# Editing an antibody Fv against an archaeal DUF504 domain-containing protein

Target sequence: MAKKGVIEEIFSKARFADDAKKYTILYRDFKKIKETTLPEFIKESNNFQTIPITRIEIIKKNHRILFEKNRQRSD

Starting Fv, numbered sequentially along each chain: VH: QVQLQQPGSELVRPGASVKLSCKASGYTFTSRILHWVKQRPGQGLEWIGNILPSSGNTNYNEKFKRKATLTVDTSSNTAYMELSSLTSEDSAVYFCTVTWGIYWGQGTSVTVSS VL: DVVMTQTPLSLPVSLGDQASISCRSSQSLLIANGNNLLHWYLQKPGQSPKLLIYKATNRDSGVPDRFSGSGSGTDFTLKISRVEAEDLGVYFCSQTVETPWTFGGGTKLEIK

Predicted starting complex, target first:
């Protein structure tokens, strides 16, 4: 939960003070990493209920990383 | 252990195309973004683009958008980069890399010769 | 694109000397969770780049402690406290904060 505030702060800014469609979410789905926009992630996750925020690995705005969870050298 | 295997060299003619391979092992291929990097003799490193193997989605450096085409074959854990309309400017070493640049292939030296 | 400016281009040393290499970016490399996405590599002739330092200050596994990285935001430094023969080659900084990734022009560490 140490990163809970950072992700929630980014999402609050994206949804209420910026263009959410410019934000890209990379998240872990079992052994795959998937990519979608923030509005689509909200829809697919049923407002973060079926895909929790803890699955998010990277948040980008356009091509720039805003948040990166951690990088593992090995699986 | 993560490994990326690339052929050592390719000799090709101007105007032709070449398809470079990068065979991955030691990790789940669909779990990491794979990137391609160009290095010309005496020049720095240039990022070409990346590919998300789980979907085939690509991002390209604008400089290479009409030069390079990135694909994957998940059944063989192999990434490919096709370089088209080759010129002498394309003579370079081409690397694949994963895990944000921790693991690199040995590079393929492409020589474009008349 | 983020421009990476690396100095010096050539750094002649005697074995045992301290070496210092500078990397400056045109934009901040600091992201929201406090990491600087700036990395240092050593490349020897005919080889691929080998990671030395990631996220500005963290030594990769197996990298000797004579290598240290420092800096934040736009200004970064790699130091080698006592240069050994195995340290010779070309050093690159890189940023992964945005695509395209961009690299410094390189610093050749060589015997004078």
């Amino acid at each position: 939960m140490a990163k809970k505030g950072v992700i929630e702060e980014i999402f609050s800014k994206a949804r209420f003070a910026d263009d959410a469609k410019k934000y890209t979410i990379l998240y872990r789905d079992f052994k795959k990493i998937k990519e979608t926009t923030l509005p689509e992630f909200i829809k697919e996750s049923n407002n973060f209920q079926t895909i929790p925020i803890t699955r998010i690995e990277i948040i980008k705005k356009n091509h720039r990383i805003l948040f990166e969870k951690n990088r593992q050298r090995s699986d | 252990q993560v490994q990326l295997q690339q052929p050592g060299s390719e000799l090709v003619r101007p105007g032709a195309s070449v398809k470079l391979s990068c065979k991955a092992s030691g990790y789940t291929f669909t779990s990491r973004i794979l990137h391609w990097v160009k290095q010309r003799p005496g020049q720095g490193l240039e990022w070409i683009g990346n590919i998300l193997p789980s979907s085939g989605n690509t991002n390209y450096n604008e400089k290479f958008k009409r030069k390079a085409t990135l694909t994957v074959d998940t059944s063989s854990n192999t990434a490919y980069m096709e370089l088209s309309s080759l010129t002498s400017e394309d003579s370079a070493v081409y690397f694949c890399t994963v895990t944000w640049g921790i693991y690199w292939g040995q590079g393929t030296s492409v020589t474009v010769s008349s | 694109d983020v421009v990476m400016t690396q100095t010096p281009l050539s750094l002649p040393v005697s074995l045992g000397d301290q070496a210092s290499i500078s990397c400056r970016s045109s934009q901040s490399l600091l992201i929201a969770n406090g990491n600087n996405l700036l990395h240092w590599y050593l490349q020897k002739p005919g080889q691929s780049p080998k990671l030395l330092i990631y996220k500005a200050t963290n030594r990769d596994s197996g990298v000797p402690d004579r290598f240290s990285g420092s800096g934040s935001g736009t200004d970064f430094t790699l130091k080698i406290s006592r240069v050994e023969a195995e340290d010779l080659g070309v050093y690159f900084c890189s940023q992964t904060v945005e695509t395209p990734w961009t690299f410094g022009g390189g610093t050749k560490l060589e015997i004078k």

All structures and binding effects described here are computed, not measured.

## 1. Heavy-chain 31

What does S to V at position 31, in CDR-H1, do?

Prediction: The mutant ranks far lower than the starting design, our first incumbent. Serine only grazes target K31 and I33, and with valine no reliable pose emerges. Such faint contacts do not explain the loss.

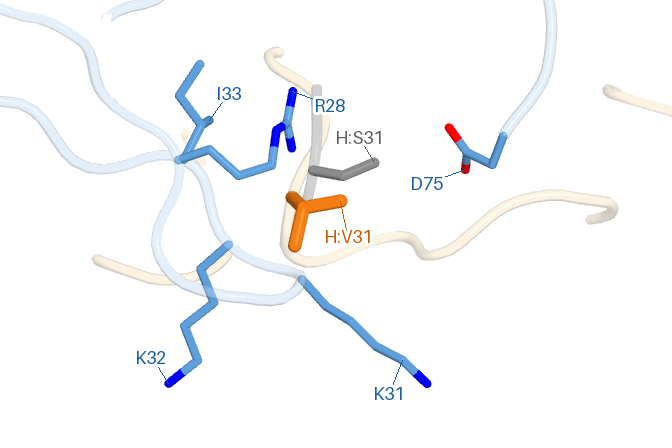
Heavy-chain S to V at position 31, overlaid on the earlier pose near target K31 and I33, with the old side chain gray, the new orange and the target blue. Dashes in these pictures mark polar contacts in a single prediction; only those that persist from model to model count as bonds in the text.

## 2. Heavy-chain 57, light-chain 99

How does heavy-chain N to D at position 57 fare with light-chain T to F at position 99?

Prediction: The pair is strongly disfavored by the calculation. Heavy-chain N57 lies near target E35, and light-chain T99 forms a backbone hydrogen bond with target H63. The mutant's placement is uncertain; either charge repulsion or the ring's bulk could be responsible.

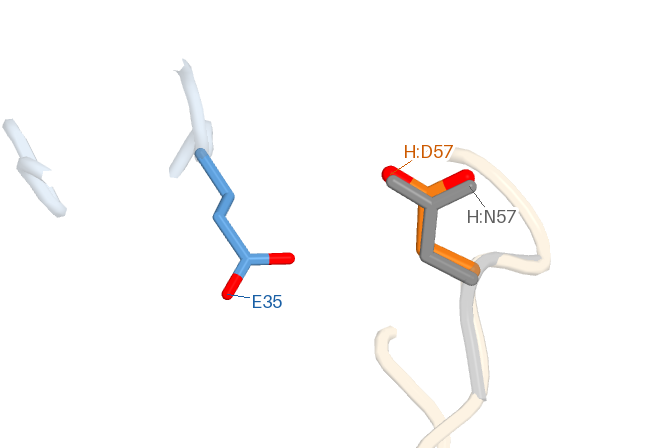
Heavy-chain N to D at position 57, overlaid on the earlier pose beside target E35.

## 3. Light-chain 97

What follows from V to N at position 97, in CDR-L3?

Prediction: Predicted affinity falls sharply. Valine rests against target R64 and pairs its backbone with target I65, while asparagine yields no dependable pose. Valine's branched, nonpolar side chain may better support pairing with this strand.

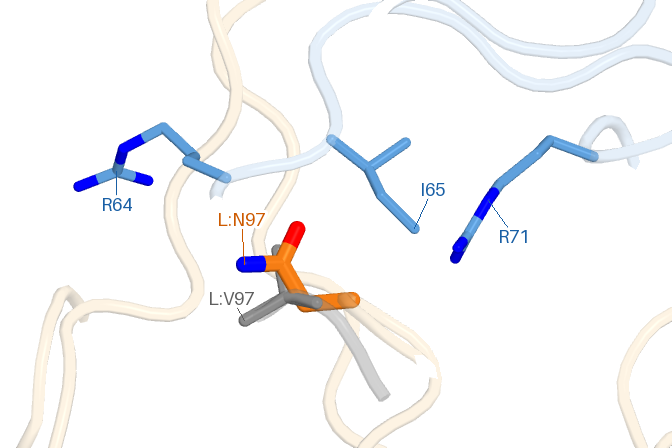
Light-chain V to N at position 97, with target R64, I65 and R71.

## 4. Heavy-chain 28, light-chain 29 and 37

What if heavy-chain T to S at position 28 joins light-chain L to F at position 29 and L to A at position 37?

Prediction: The mutant ranks much lower and cannot be placed reliably. The first two sites only brush target K31 and R64, respectively, while light-chain L37 packs against target I65. Losing that hydrophobic contact is a plausible but unisolated cause.

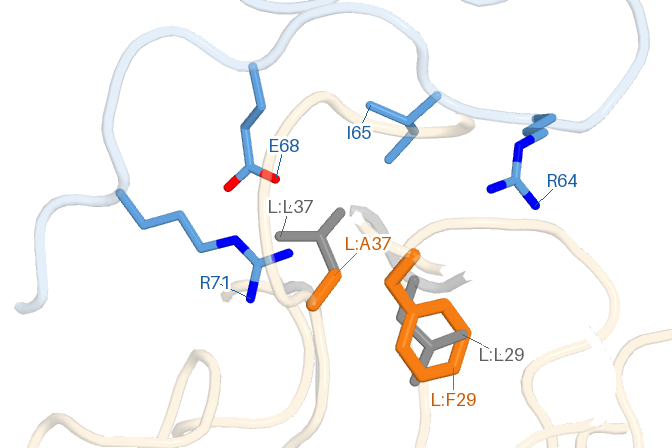
Light-chain L to F at position 29 and L to A at position 37, overlaid on the earlier pose near target R64 and I65.

## 5. Heavy-chain 31 and 57

What comes of S to R at position 31 with N to Y at position 57?

Prediction: The predicted effect is strongly negative, with no convincing pose. Both original residues touch the target lightly, around K31, I33 and E35. Position 31 may have little room, which would also fit the valine result, but the tyrosine could contribute.

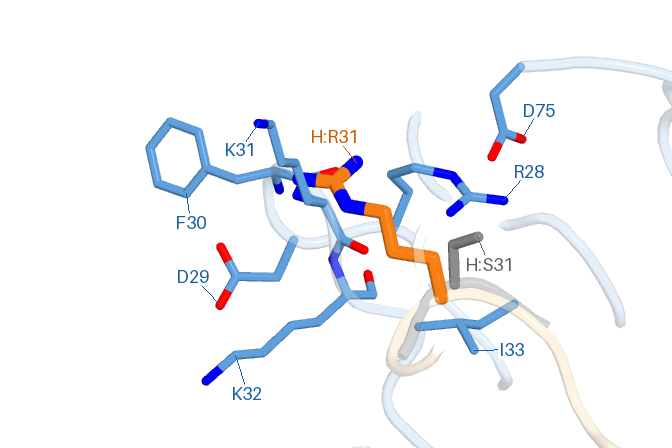
Heavy-chain S to R at position 31, overlaid on the earlier pose near target R28, K31 and I33.

## 6. Light-chain 98

How does E to R at position 98, in CDR-L3, fare?

Prediction: It is predicted to destabilize the complex severely. Glutamate lies against target R64 and forms a salt bridge with it. Arginine leaves the pose unresolved, perhaps because it brings like charges together.

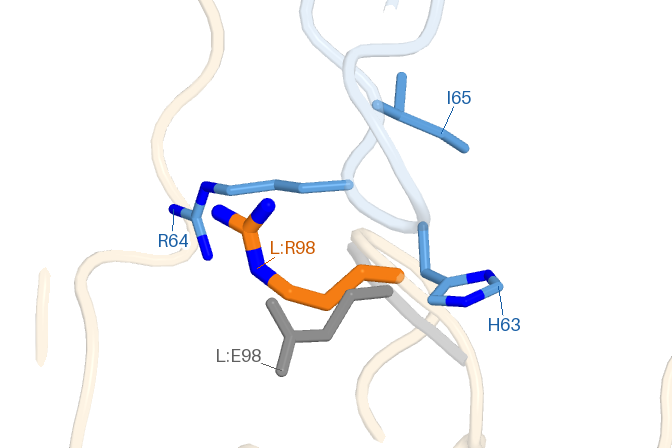
Light-chain E to R at position 98, overlaid on the earlier pose near target H63 and R64.

## 7. Light-chain 28 and 31

What do S to K at position 28 and I to L at position 31 do in CDR-L1?

Prediction: Predicted affinity falls steeply. Light-chain S28 hydrogen-bonds through its backbone to target R64, and light-chain I31 contacts target I65, F67 and E68. The mutant has no trustworthy pose. Lysine might repel R64, though the edits cannot be judged separately.

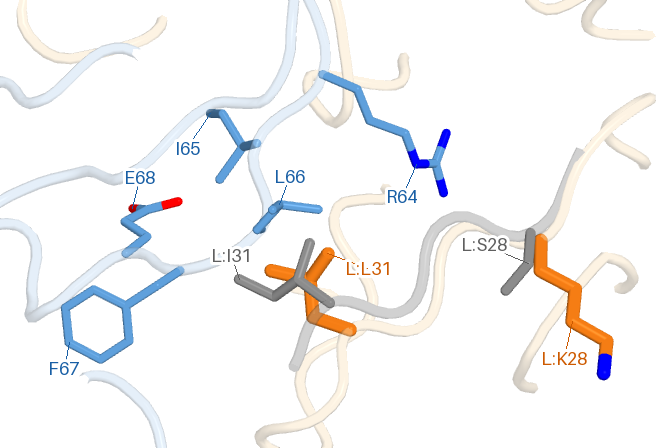
Light-chain S to K at position 28 and I to L at position 31, overlaid on the earlier pose along target R64 to E68.

## 8. Light-chain 98

What follows from E to Q at position 98?

Prediction: The mutant ranks higher and becomes the incumbent. Glutamine keeps the packing against target R64 without the salt bridge. The negative charge thus appears dispensable, although the contacts do not show why removing it helps.

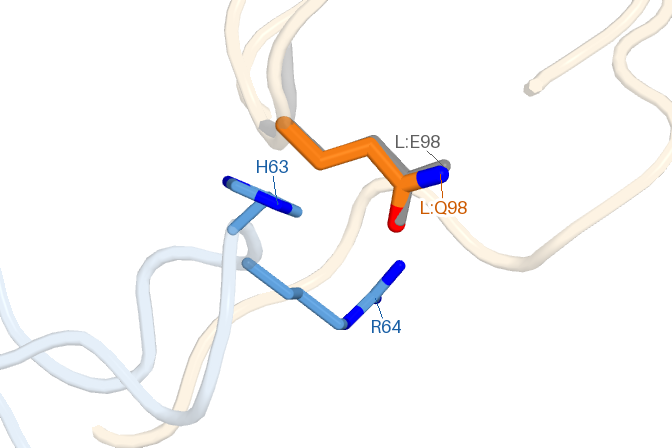
Light-chain E to Q at position 98, with target H63 and R64.

## 9. Heavy-chain 102, light-chain 32

How does heavy-chain I to K at position 102 fare with light-chain A to Y at position 32?

Prediction: The pair is predicted to stabilize the complex, and both edits enter the incumbent. Lysine keeps isoleucine's contact with target R73 and adds target D75. Tyrosine retains alanine's backbone bond to target L66 and now packs against L66 and the helix residue I10, a hydrophobic surface suited to a ring. Either edit could drive the gain.

Elsewhere, light-chain Y54 meets target R73 and light-chain K55 forms a salt bridge with target E68. Heavy-chain R32, W100 and Y103 lose interactions with target D75, R71 and R73, respectively.

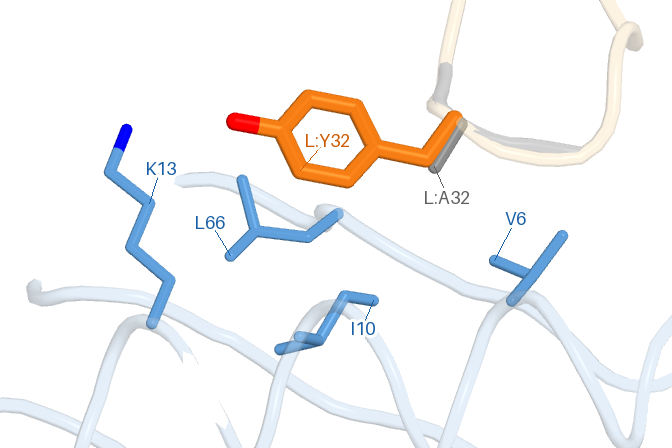
Light-chain A to Y at position 32, with target V6, I10, K13 and L66.

## 10. Light-chain 35

What does N to H at position 35, in CDR-L1, do?

Prediction: The ranking is essentially unchanged, and the incumbent stays. Histidine replaces a hydrogen bond to target N70 with packing against the same loop residue, apparently an even trade.

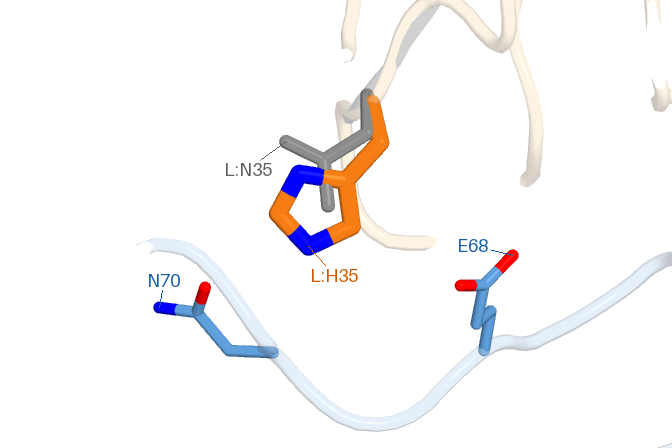
Light-chain N to H at position 35, with target E68 and N70.

## 11. Heavy-chain 102

What comes of K to Y at position 102, in CDR-H3?

Prediction: The calculation disfavors it. Tyrosine still touches target R73 but misses D75, and light-chain N33 loses contact with target V6. A flexible, positive side chain may suit acidic D75 better.

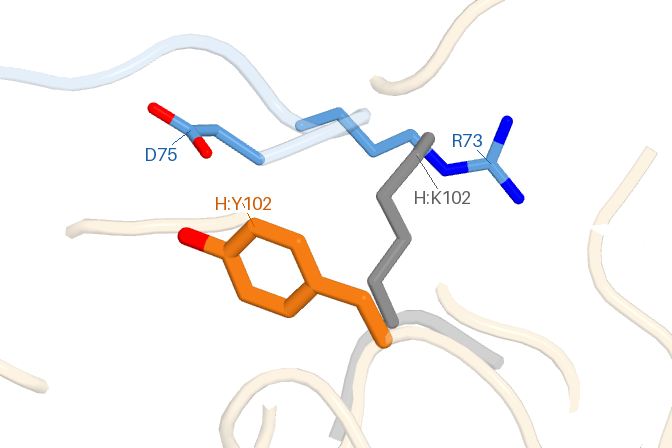
Heavy-chain K to Y at position 102, with target R73 and D75.

## 12. Heavy-chain 28 and 100, light-chain 31

What if heavy-chain T to I at position 28 and W to K at position 100 join light-chain I to T at position 31?

Prediction: Predicted affinity rises, and the incumbent takes all three edits. Heavy-chain I28 packs against target K31, which threonine only grazed. Heavy-chain K100 trades tryptophan's hydrophobic contacts with target I58 and I65 for a salt bridge to E68. Light-chain T31 merely skims target I65 and L66, where isoleucine packed along I65 to E68.

Light-chain N35 and L37 also gain contacts with target E68, while heavy-chain K102 leaves target R73. Closer engagement of E68 may outweigh the lost packing, but no edit can be credited alone.

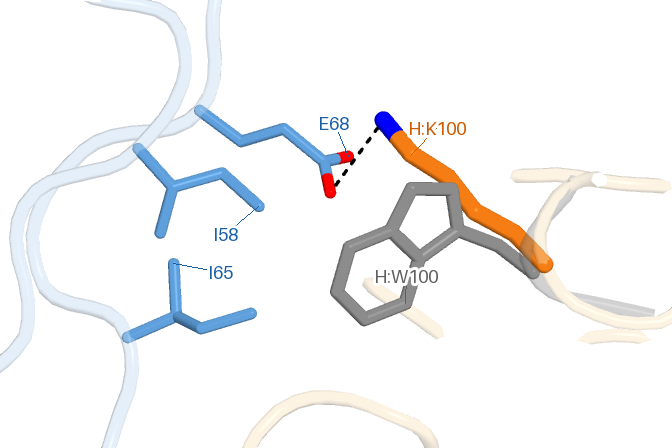
Heavy-chain W to K at position 100, with target I58, I65 and E68.

## 13. Heavy-chain 52 and 57, light-chain 37

How do heavy-chain L to A at position 52 and N to D at position 57 fare with light-chain L to D at position 37?

Prediction: The mutant ranks far lower, and its pose is uncertain. Heavy-chain L52 covers target I33 to E35, heavy-chain N57 borders E35, and light-chain L37 contacts target I65 and E68. Removing both leucines and placing acids near both glutamates could each be costly.

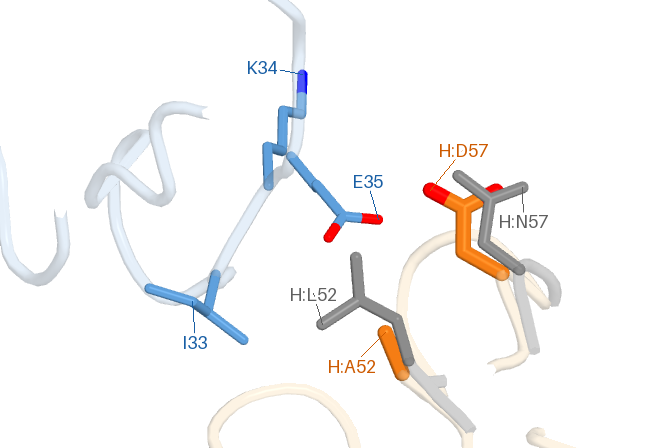
Heavy-chain L to A at position 52 and N to D at position 57, overlaid on the earlier pose near target I33, K34 and E35.

## 14. Light-chain 99

What does T to L at position 99, in CDR-L3, do?

Prediction: The predicted effect is negative, so the incumbent stays. Leucine keeps the backbone bond to target H63 and adds packing there, while heavy-chain K102 gains a salt bridge to target D75. These additions leave the decline unexplained.

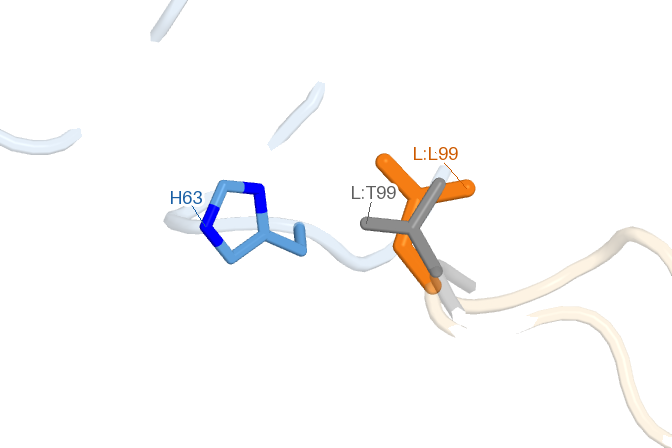
Light-chain T to L at position 99, with target H63.

## 15. Heavy-chain 52

What follows from L to K at position 52, in CDR-H2?

Prediction: Predicted affinity falls. Lysine forms a salt bridge with target E35 but gives up leucine's packing against I33 and K34. Broad nonpolar contact with this strand seems worth more than the charge pair.

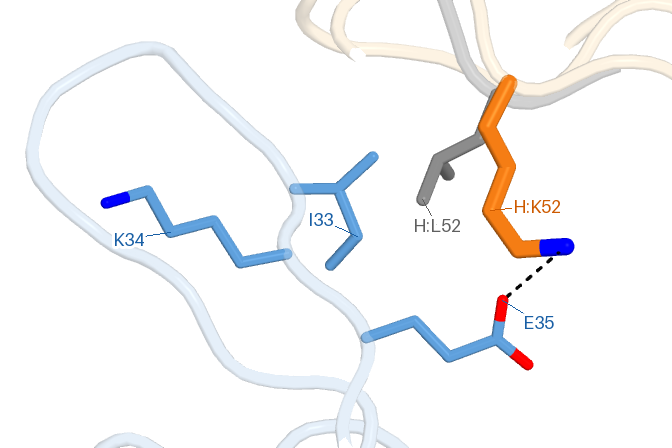
Heavy-chain L to K at position 52, with target I33, K34 and E35.

## What the target wants

The best design is mutant 12, which carries the edits of mutants 8, 9 and 12. It ranks far above the start and has a confidently predicted interface.

Final sequence: VH: QVQLQQPGSELVRPGASVKLSCKASGYIFTSRILHWVKQRPGQGLEWIGNILPSSGNTNYNEKFKRKATLTVDTSSNTAYMELSSLTSEDSAVYFCTVTKGKYWGQGTSVTVSS VL: DVVMTQTPLSLPVSLGDQASISCRSSQSLLTYNGNNLLHWYLQKPGQSPKLLIYKATNRDSGVPDRFSGSGSGTDFTLKISRVEAEDLGVYFCSQTVQTPWTFGGGTKLEIK

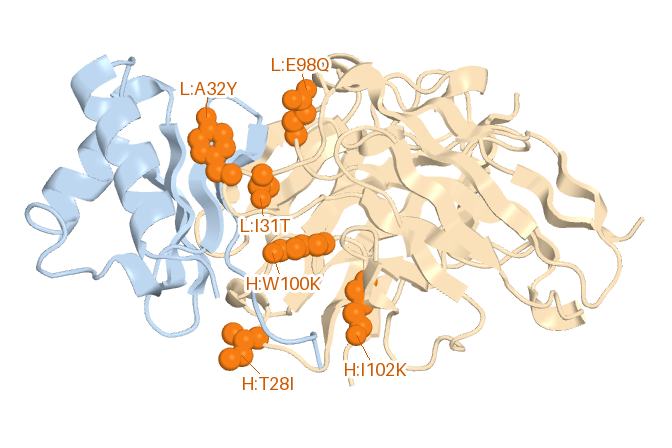
The whole final complex, with the target pale blue, the binder pale orange and side chains that differ from the start as orange spheres.

The predictions favor gripping two stretches of the target. Along H63 to E68, light-chain Y32, N33, V97 and T99 hydrogen-bond to the target's backbone. Branched, nonpolar V97, small T99 and neutral Q98 are preferred here. Along K31 to E35, heavy-chain T30 and S54 bond to the backbone of target I33, with small S31 and hydrophobic L52 preferred alongside.

The calculation also favors lysine at heavy-chain 102, near target D75. Other features are supported only in combination: an aromatic light-chain 32 against target I10 and L66, a positive heavy-chain 100 facing target E68, a nonpolar heavy-chain 28 on target K31, and a smaller, polar light-chain 31.

The predictions argue against positive charge beside target R64, larger side chains at heavy-chain 31 or light-chain 99, and trading the packing of heavy-chain L52 for a salt bridge. Replacing heavy-chain N57 or light-chain L37 also looks risky, though neither was tested alone.